Target, the acyl-coenzyme A thioesterase THEM4 from Bacillota: MEIEDSEMCFACGKDNPIGLKLDFELNDDVVETTFTPRNVHQGFTGIVHGGLLSTLLDEAMANLLYLQDLKAVTAKMEVKFRQPVSIGEDLTITGWIEREKKRTINTVAKILNQDQQKVAEAEAVFIKQNE

Starting minibinder, 70 residues: MSEAETLRRMAASLRRAVANYGESRRRGERIVTIDIDFTPDEPLPPVPLYRRLFRAFLAALFAELARRFQ

The two are predicted to dock like this:
């Protein structure tokens, strides 16, 4: 089973009809993007708000490392869902490195709604890959 | 790790994560926490392959959670 990322990638694929099309920017060692869930996303029964939020958080932390030229893979991730997110809320997703060690990187990401309330957050451990 | 070994390890982690989530729901916990623990064996798979597999893993996990627990 192989999943090719450029055409059907849920987070960044331009051809995926339900794709998120996320564009992360890195400023002052913090990665950031925005996303607004639409009614079209509700039309896909079986897509849980938790799954969408987890994808946003994971992509933030992975892009954080990619944009800093750090090659690493996710080994552990903890996701917390603090409050529901409604369709139409303007979400801001940010992520940063909490601690970098010899072989691992600890990252954090969060999602704020338009009222600056934290609706979800994640912590992850990445394992550095030898080039 | 080969692609097949990576997928097998992720499938095992998926089953554990689903079970842990189910227990949390049955206990009525206010803040819902999902723990994913997949620590790959060395040598690590190439990063682009691993990222594609991890995205597939997350999609499968949340599809299964939605199917079981709505």

The site combined a target strand, running from A72 to F81, with a helical face carrying G50, G51, S54, D58 and E59. The binder laid its own strand alongside the target's, crossed target I127 and Q129 with a loop, and set its second helix against the helical face. All structures and binding effects were computed rather than measured. Each swap was made on the template, meaning the best design so far.

## Design 1: I31T

I31, in the binder's strand, rested against target R82. With I31T included, the binder was predicted to track the template closely. Threonine touched target K80 and R82 and hydrogen-bonded to the latter, but such a bond may only have replaced one to water.

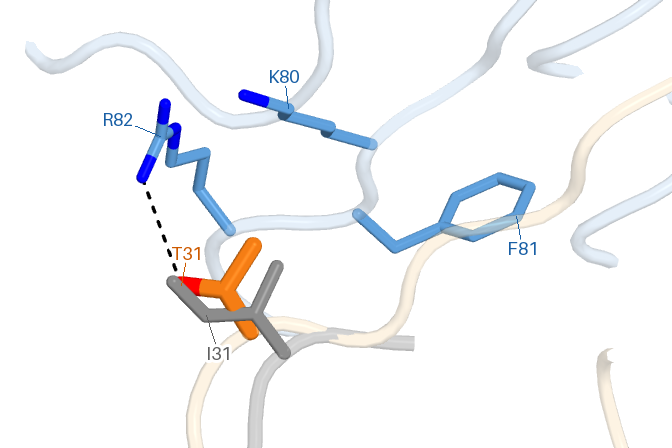
I31T beside target K80, F81 and R82, with the old side chain gray, the new one orange and target residues blue. Dashes in these pictures mark polar contacts in a single prediction; some don't hold up in repeat predictions, and the text doesn't count them.

## Design 2: L44F

Binder loop residue L44 lay against target V73, I127 and Q129. In the model, L44F looked like neither a better nor a worse binder than the template. Phenylalanine met the same residues, suggesting that leucine already covered this largely hydrophobic patch adequately.

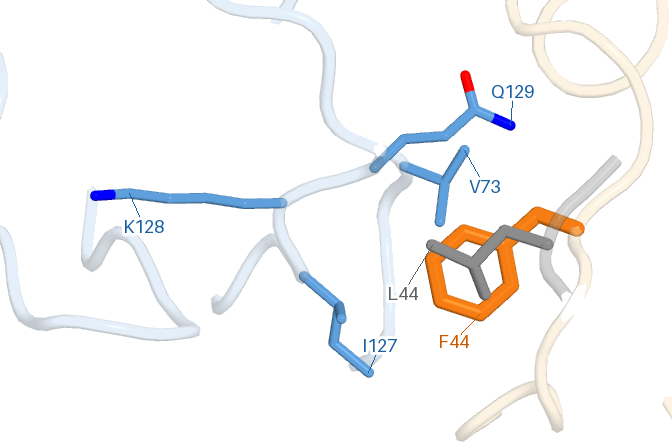
L44F with target V73, I127, K128 and Q129.

## Design 3: R55Y

R55, on the binder's second helix, formed salt bridges with target D5 and E59 and touched C9. The computed verdict on R55Y was detrimental. Tyrosine contacted target T55 and hydrogen-bonded to D58 and E59, while binder R51 lost its bridge to target D58. A neutral ring was probably a poor substitute for positive charge on this acidic surface.

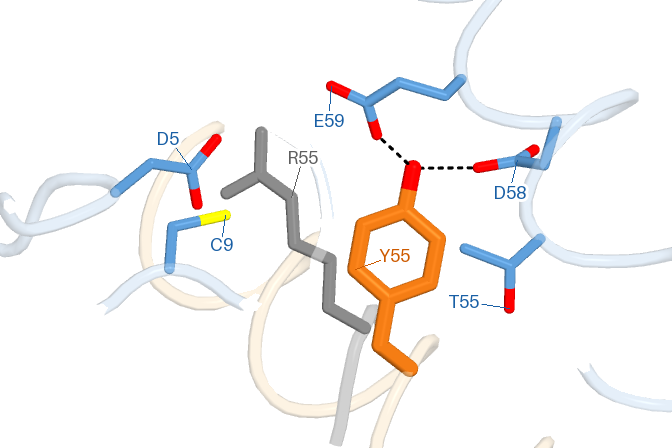
R55Y with target D5, C9, T55, D58 and E59.

## Design 4: E3V

E3, on the binder's first helix, had no lasting contact with the target. Relative to the template, E3V made the predicted interaction neither stronger nor weaker. Valine found no partner either, which likely explained the indifference.

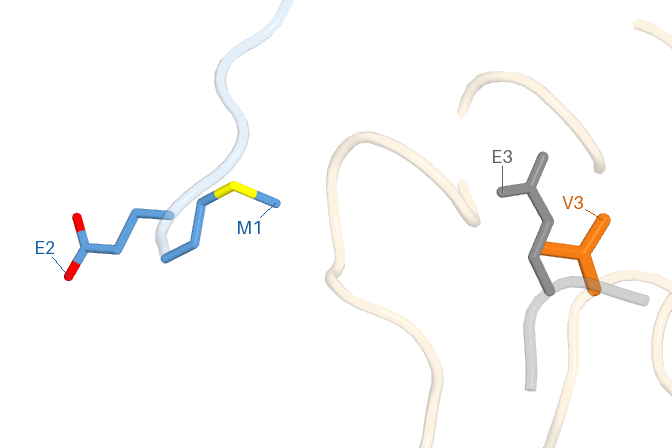
E3V with target M1 and E2.

## Design 5: F38L

Binder loop residue F38 shared a backbone hydrogen bond with target A75. With F38L in place, the binder was expected to outbind the template, and the swap was carried forward. Leucine kept that bond, and binder T39 gained its own backbone bond to target A75. The smaller side chain may have let the loop settle against the target strand.

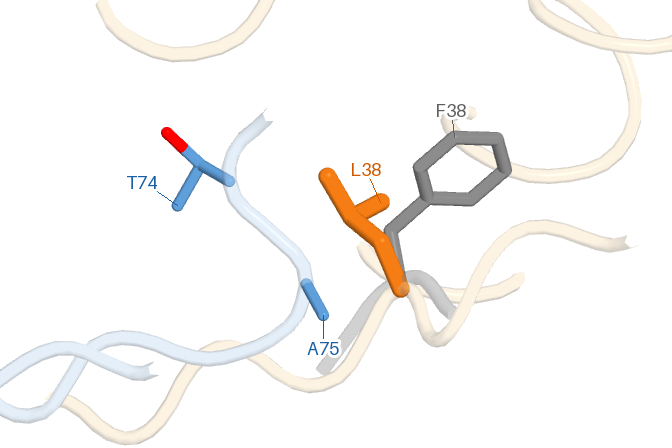
F38L with target T74 and A75.

## Design 6: A66M

A66, late in the binder's second helix, held no persistent target contact in this template. The A66M variant looked about equal to the template in predicted binding. Methionine reached target G43 and F44, but this added contact at the rim apparently counted for little.

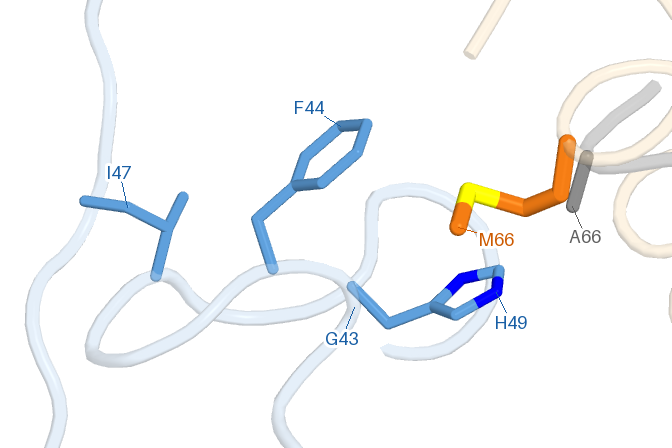
A66M with target G43, F44, I47 and H49.

## Design 7: P46S

Binder loop residue P46 only grazed target Q129. The modelled verdict on P46S was strongly detrimental. Serine did not engage the target, and the loop lost contacts elsewhere: binder P40 with target A75, binder E42 with target R103, and binder L44 with target I127. Proline restricts the backbone, so it had probably held these neighbours in position.

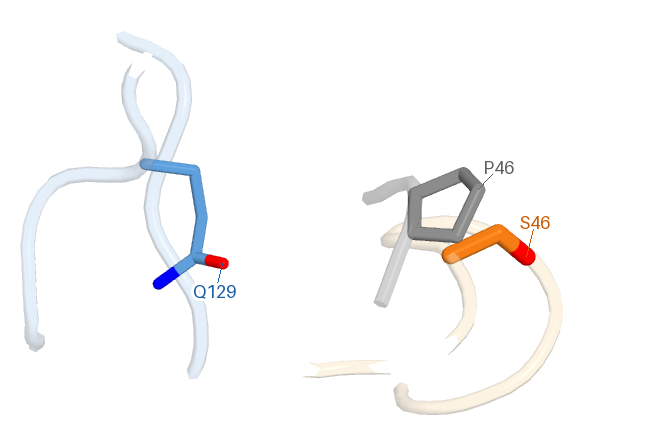
P46S with target Q129.

## Design 8: E42G

E42, in the same binder loop, formed a salt bridge with target R103. Relative to the template, E42G made the predicted interaction weaker. The bridge vanished, and binder P40 came away from target A75. Both the missing charge and glycine's flexibility could have contributed.

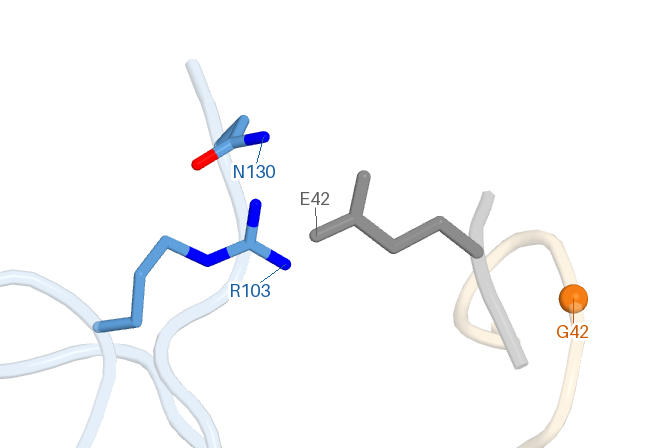
E42G with target R103 and N130.

## Design 9: L7R

L7, on the binder's first helix, had no regular partner on the target. Carrying L7R, the binder was predicted to outbind the template, which then became F38L+L7R. Arginine formed a salt bridge with target D5 and hydrogen-bonded to the backbone of target I3. Its length and positive charge probably suited the target's acidic N-terminal stretch.

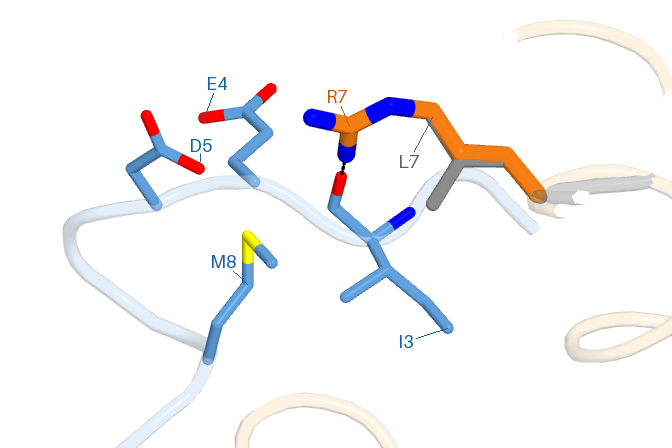
L7R with target I3, E4, D5 and M8, the old binder laid onto the new pose.

## Design 10: L38F

This swap restored phenylalanine at binder L38, whose backbone bonded to target A75. The L38F variant looked like a worse binder than the template in the prediction. Its own backbone bond survived, but the one between binder T39 and target A75 was lost. This mirrored design 5 and supported the idea that leucine helped the neighbouring backbone fit.

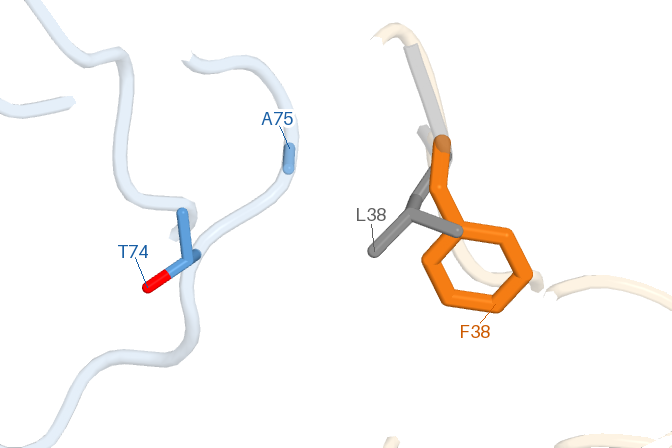
L38F with target T74 and A75.

## Design 11: L58N

L58, on the binder's second helix, sat against target D58 and M77. L58N was computed to be detrimental. Asparagine hydrogen-bonded to target S54 and T55 instead. These bonds likely failed to repay the lost hydrophobic contact and the cost of taking an amide out of water.

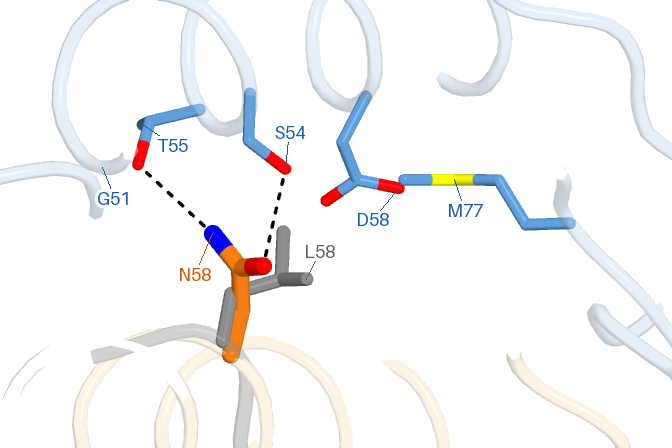
L58N with target G51, S54, T55, D58 and M77.

## Design 12: P40F

Binder loop residue P40 nestled against target A75 and I127. Compared with the template, P40F weakened the modelled interaction. Phenylalanine found no stable contact, and the binder also lost the T39 backbone bond, the E42 salt bridge and the contact of L44 with target V73. The compact, rigid proline had probably both fitted the surface and shaped the loop.

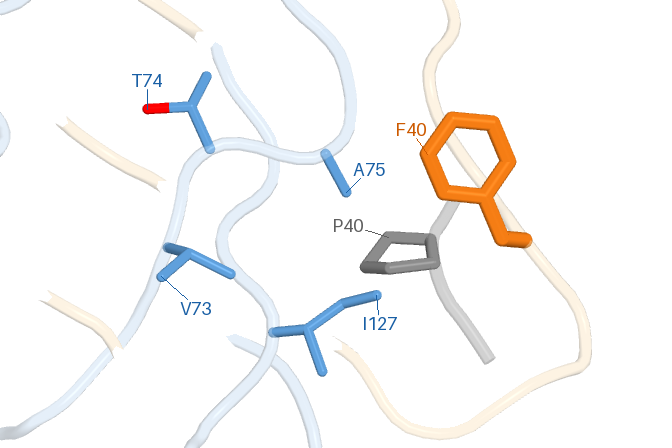
P40F with target V73, T74, A75 and I127.

## Design 13: I31D

In this template, binder strand residue I31 leaned on target K80. With I31D included, predicted binding stayed close to the template's. Aspartate merely brushed target R82 and formed no salt bridge despite the basic residues nearby. Together with I31T, this suggested that the side chain here mattered little.

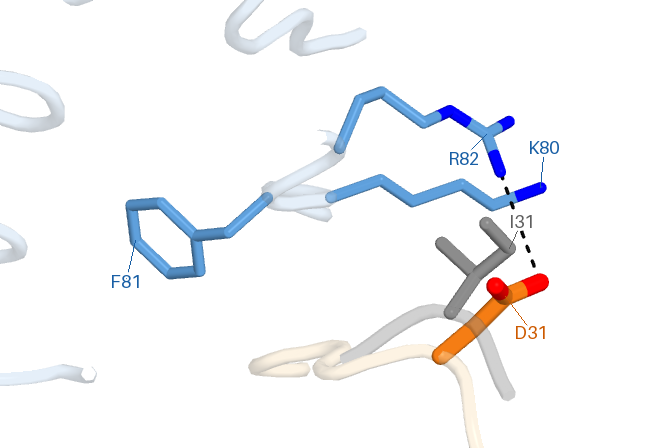
I31D with target K80, F81 and R82.

## Design 14: I34V

Binder strand residue I34 paired through its backbone with target V79. As modelled, I34V looked neither better nor worse than the template. Valine kept the hydrogen bonding, although binder L58 lost touch with target M77. Isoleucine and valine are both beta-branched and favor strands, which probably made them interchangeable.

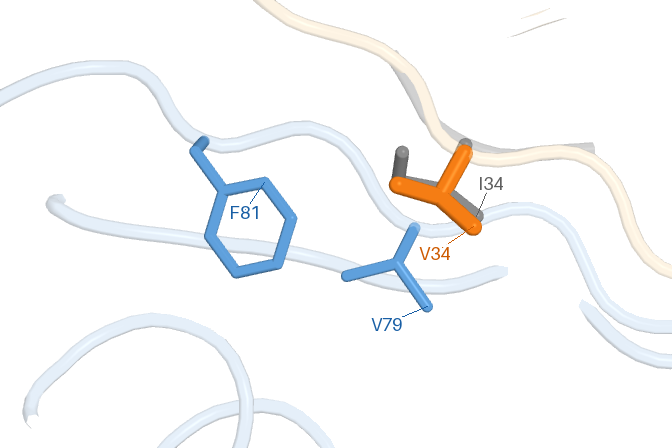
I34V with target V79 and F81.

## Design 15: D37G

D37, in the loop just after the binder's strand, lay against target K76. The predicted verdict on D37G was beneficial, and the template became F38L+L7R+D37G. Glycine itself only skimmed target A75, but the strand pairing shifted: binder R30 replaced V32 as the backbone partner of target F81, and binder I31 replaced T33 against target E78. Glycine's backbone freedom may have allowed this new register.

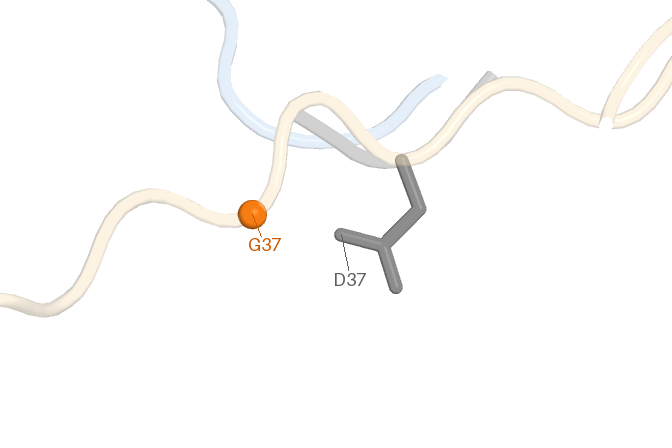
D37G, the old binder laid onto the new pose, with no target residue close enough to be drawn.

## Design 16: R51A

R51, on the binder's second helix, formed salt bridges with target D58 and E59 and touched A62. Relative to the template, R51A left the computed interaction about as strong. Alanine kept none of those contacts, while binder D41 gained a bridge to target R103. That may have compensated, but the contacts did not clearly explain the tolerance.

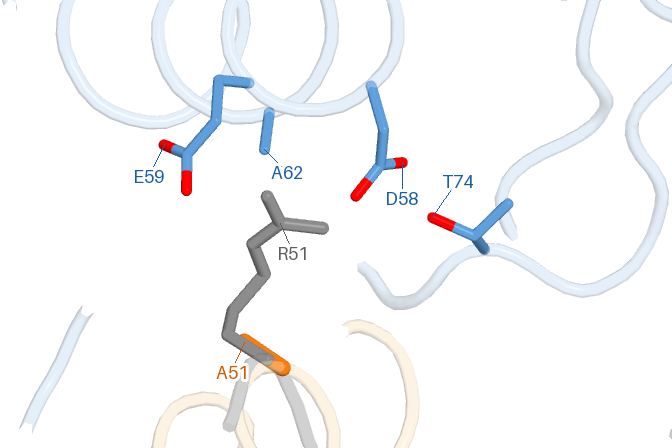
R51A with target D58, E59, A62 and T74.

## Design 17: Q70M

Q70, at the binder's C-terminus, made only glancing contact with target F44. With Q70M, the binder was expected to match the template closely. Methionine stayed free of the target, as might be expected at a loose chain end. The bridge from binder D41 to target R103 appeared here too, without evident benefit.

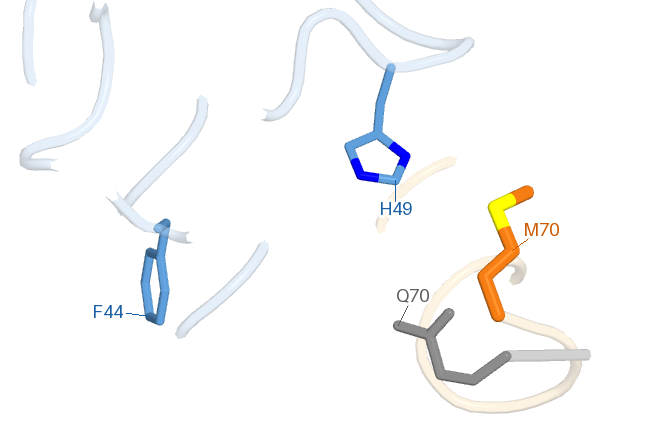
Q70M with target F44 and H49.

## The best design

The best design was F38L+L7R+D37G: MSEAETRRRMAASLRRAVANYGESRRRGERIVTIDIGLTPDEPLPPVPLYRRLFRAFLAALFAELARRFQ

It was predicted to bind far better than the start, with a confidently modelled interface. Its strand had slid by two residues, so that binder R30, V32, I34 and I36 paired with target F81, V79, M77 and A75, respectively. Some earlier contacts had changed in this pose. Binder R7 now lay against target E4, binder L38 rested on target A75, and binder P40 rather than E42 engaged target R103.

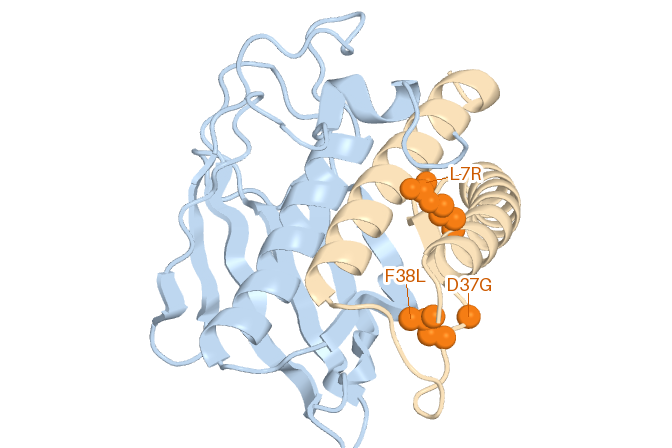
The whole final complex, with the target pale blue, the binder pale orange and side chains that differ from the start as orange spheres.

## What the target wanted

The predictions favored backbone pairing along target A75 to F81, with some latitude in the side chains at binder positions 31 and 34. In the binder loop they favored glycine at 37, leucine over phenylalanine at 38, and prolines at 40 and 46. Either leucine or phenylalanine served at 44, and glutamate beat glycine at 42 before the strand shifted.

Near the target's acidic residues, the predictions favored arginine at binder positions 7 and 55, while the one at 51 was dispensable. Hydrophobic binder L58 suited target M77. Binder Y50, F54 and F62 supplied aromatic contacts across the target's strand and helical face, although no swap tested them.

The changes to avoid, by these predictions, were replacing the binder's prolines at 40 or 46, giving up the charges at 42 or 55, and putting a polar side chain at 58. New hydrogen bonds alone did not reliably improve predicted binding, particularly when they displaced a salt bridge or a hydrophobic contact.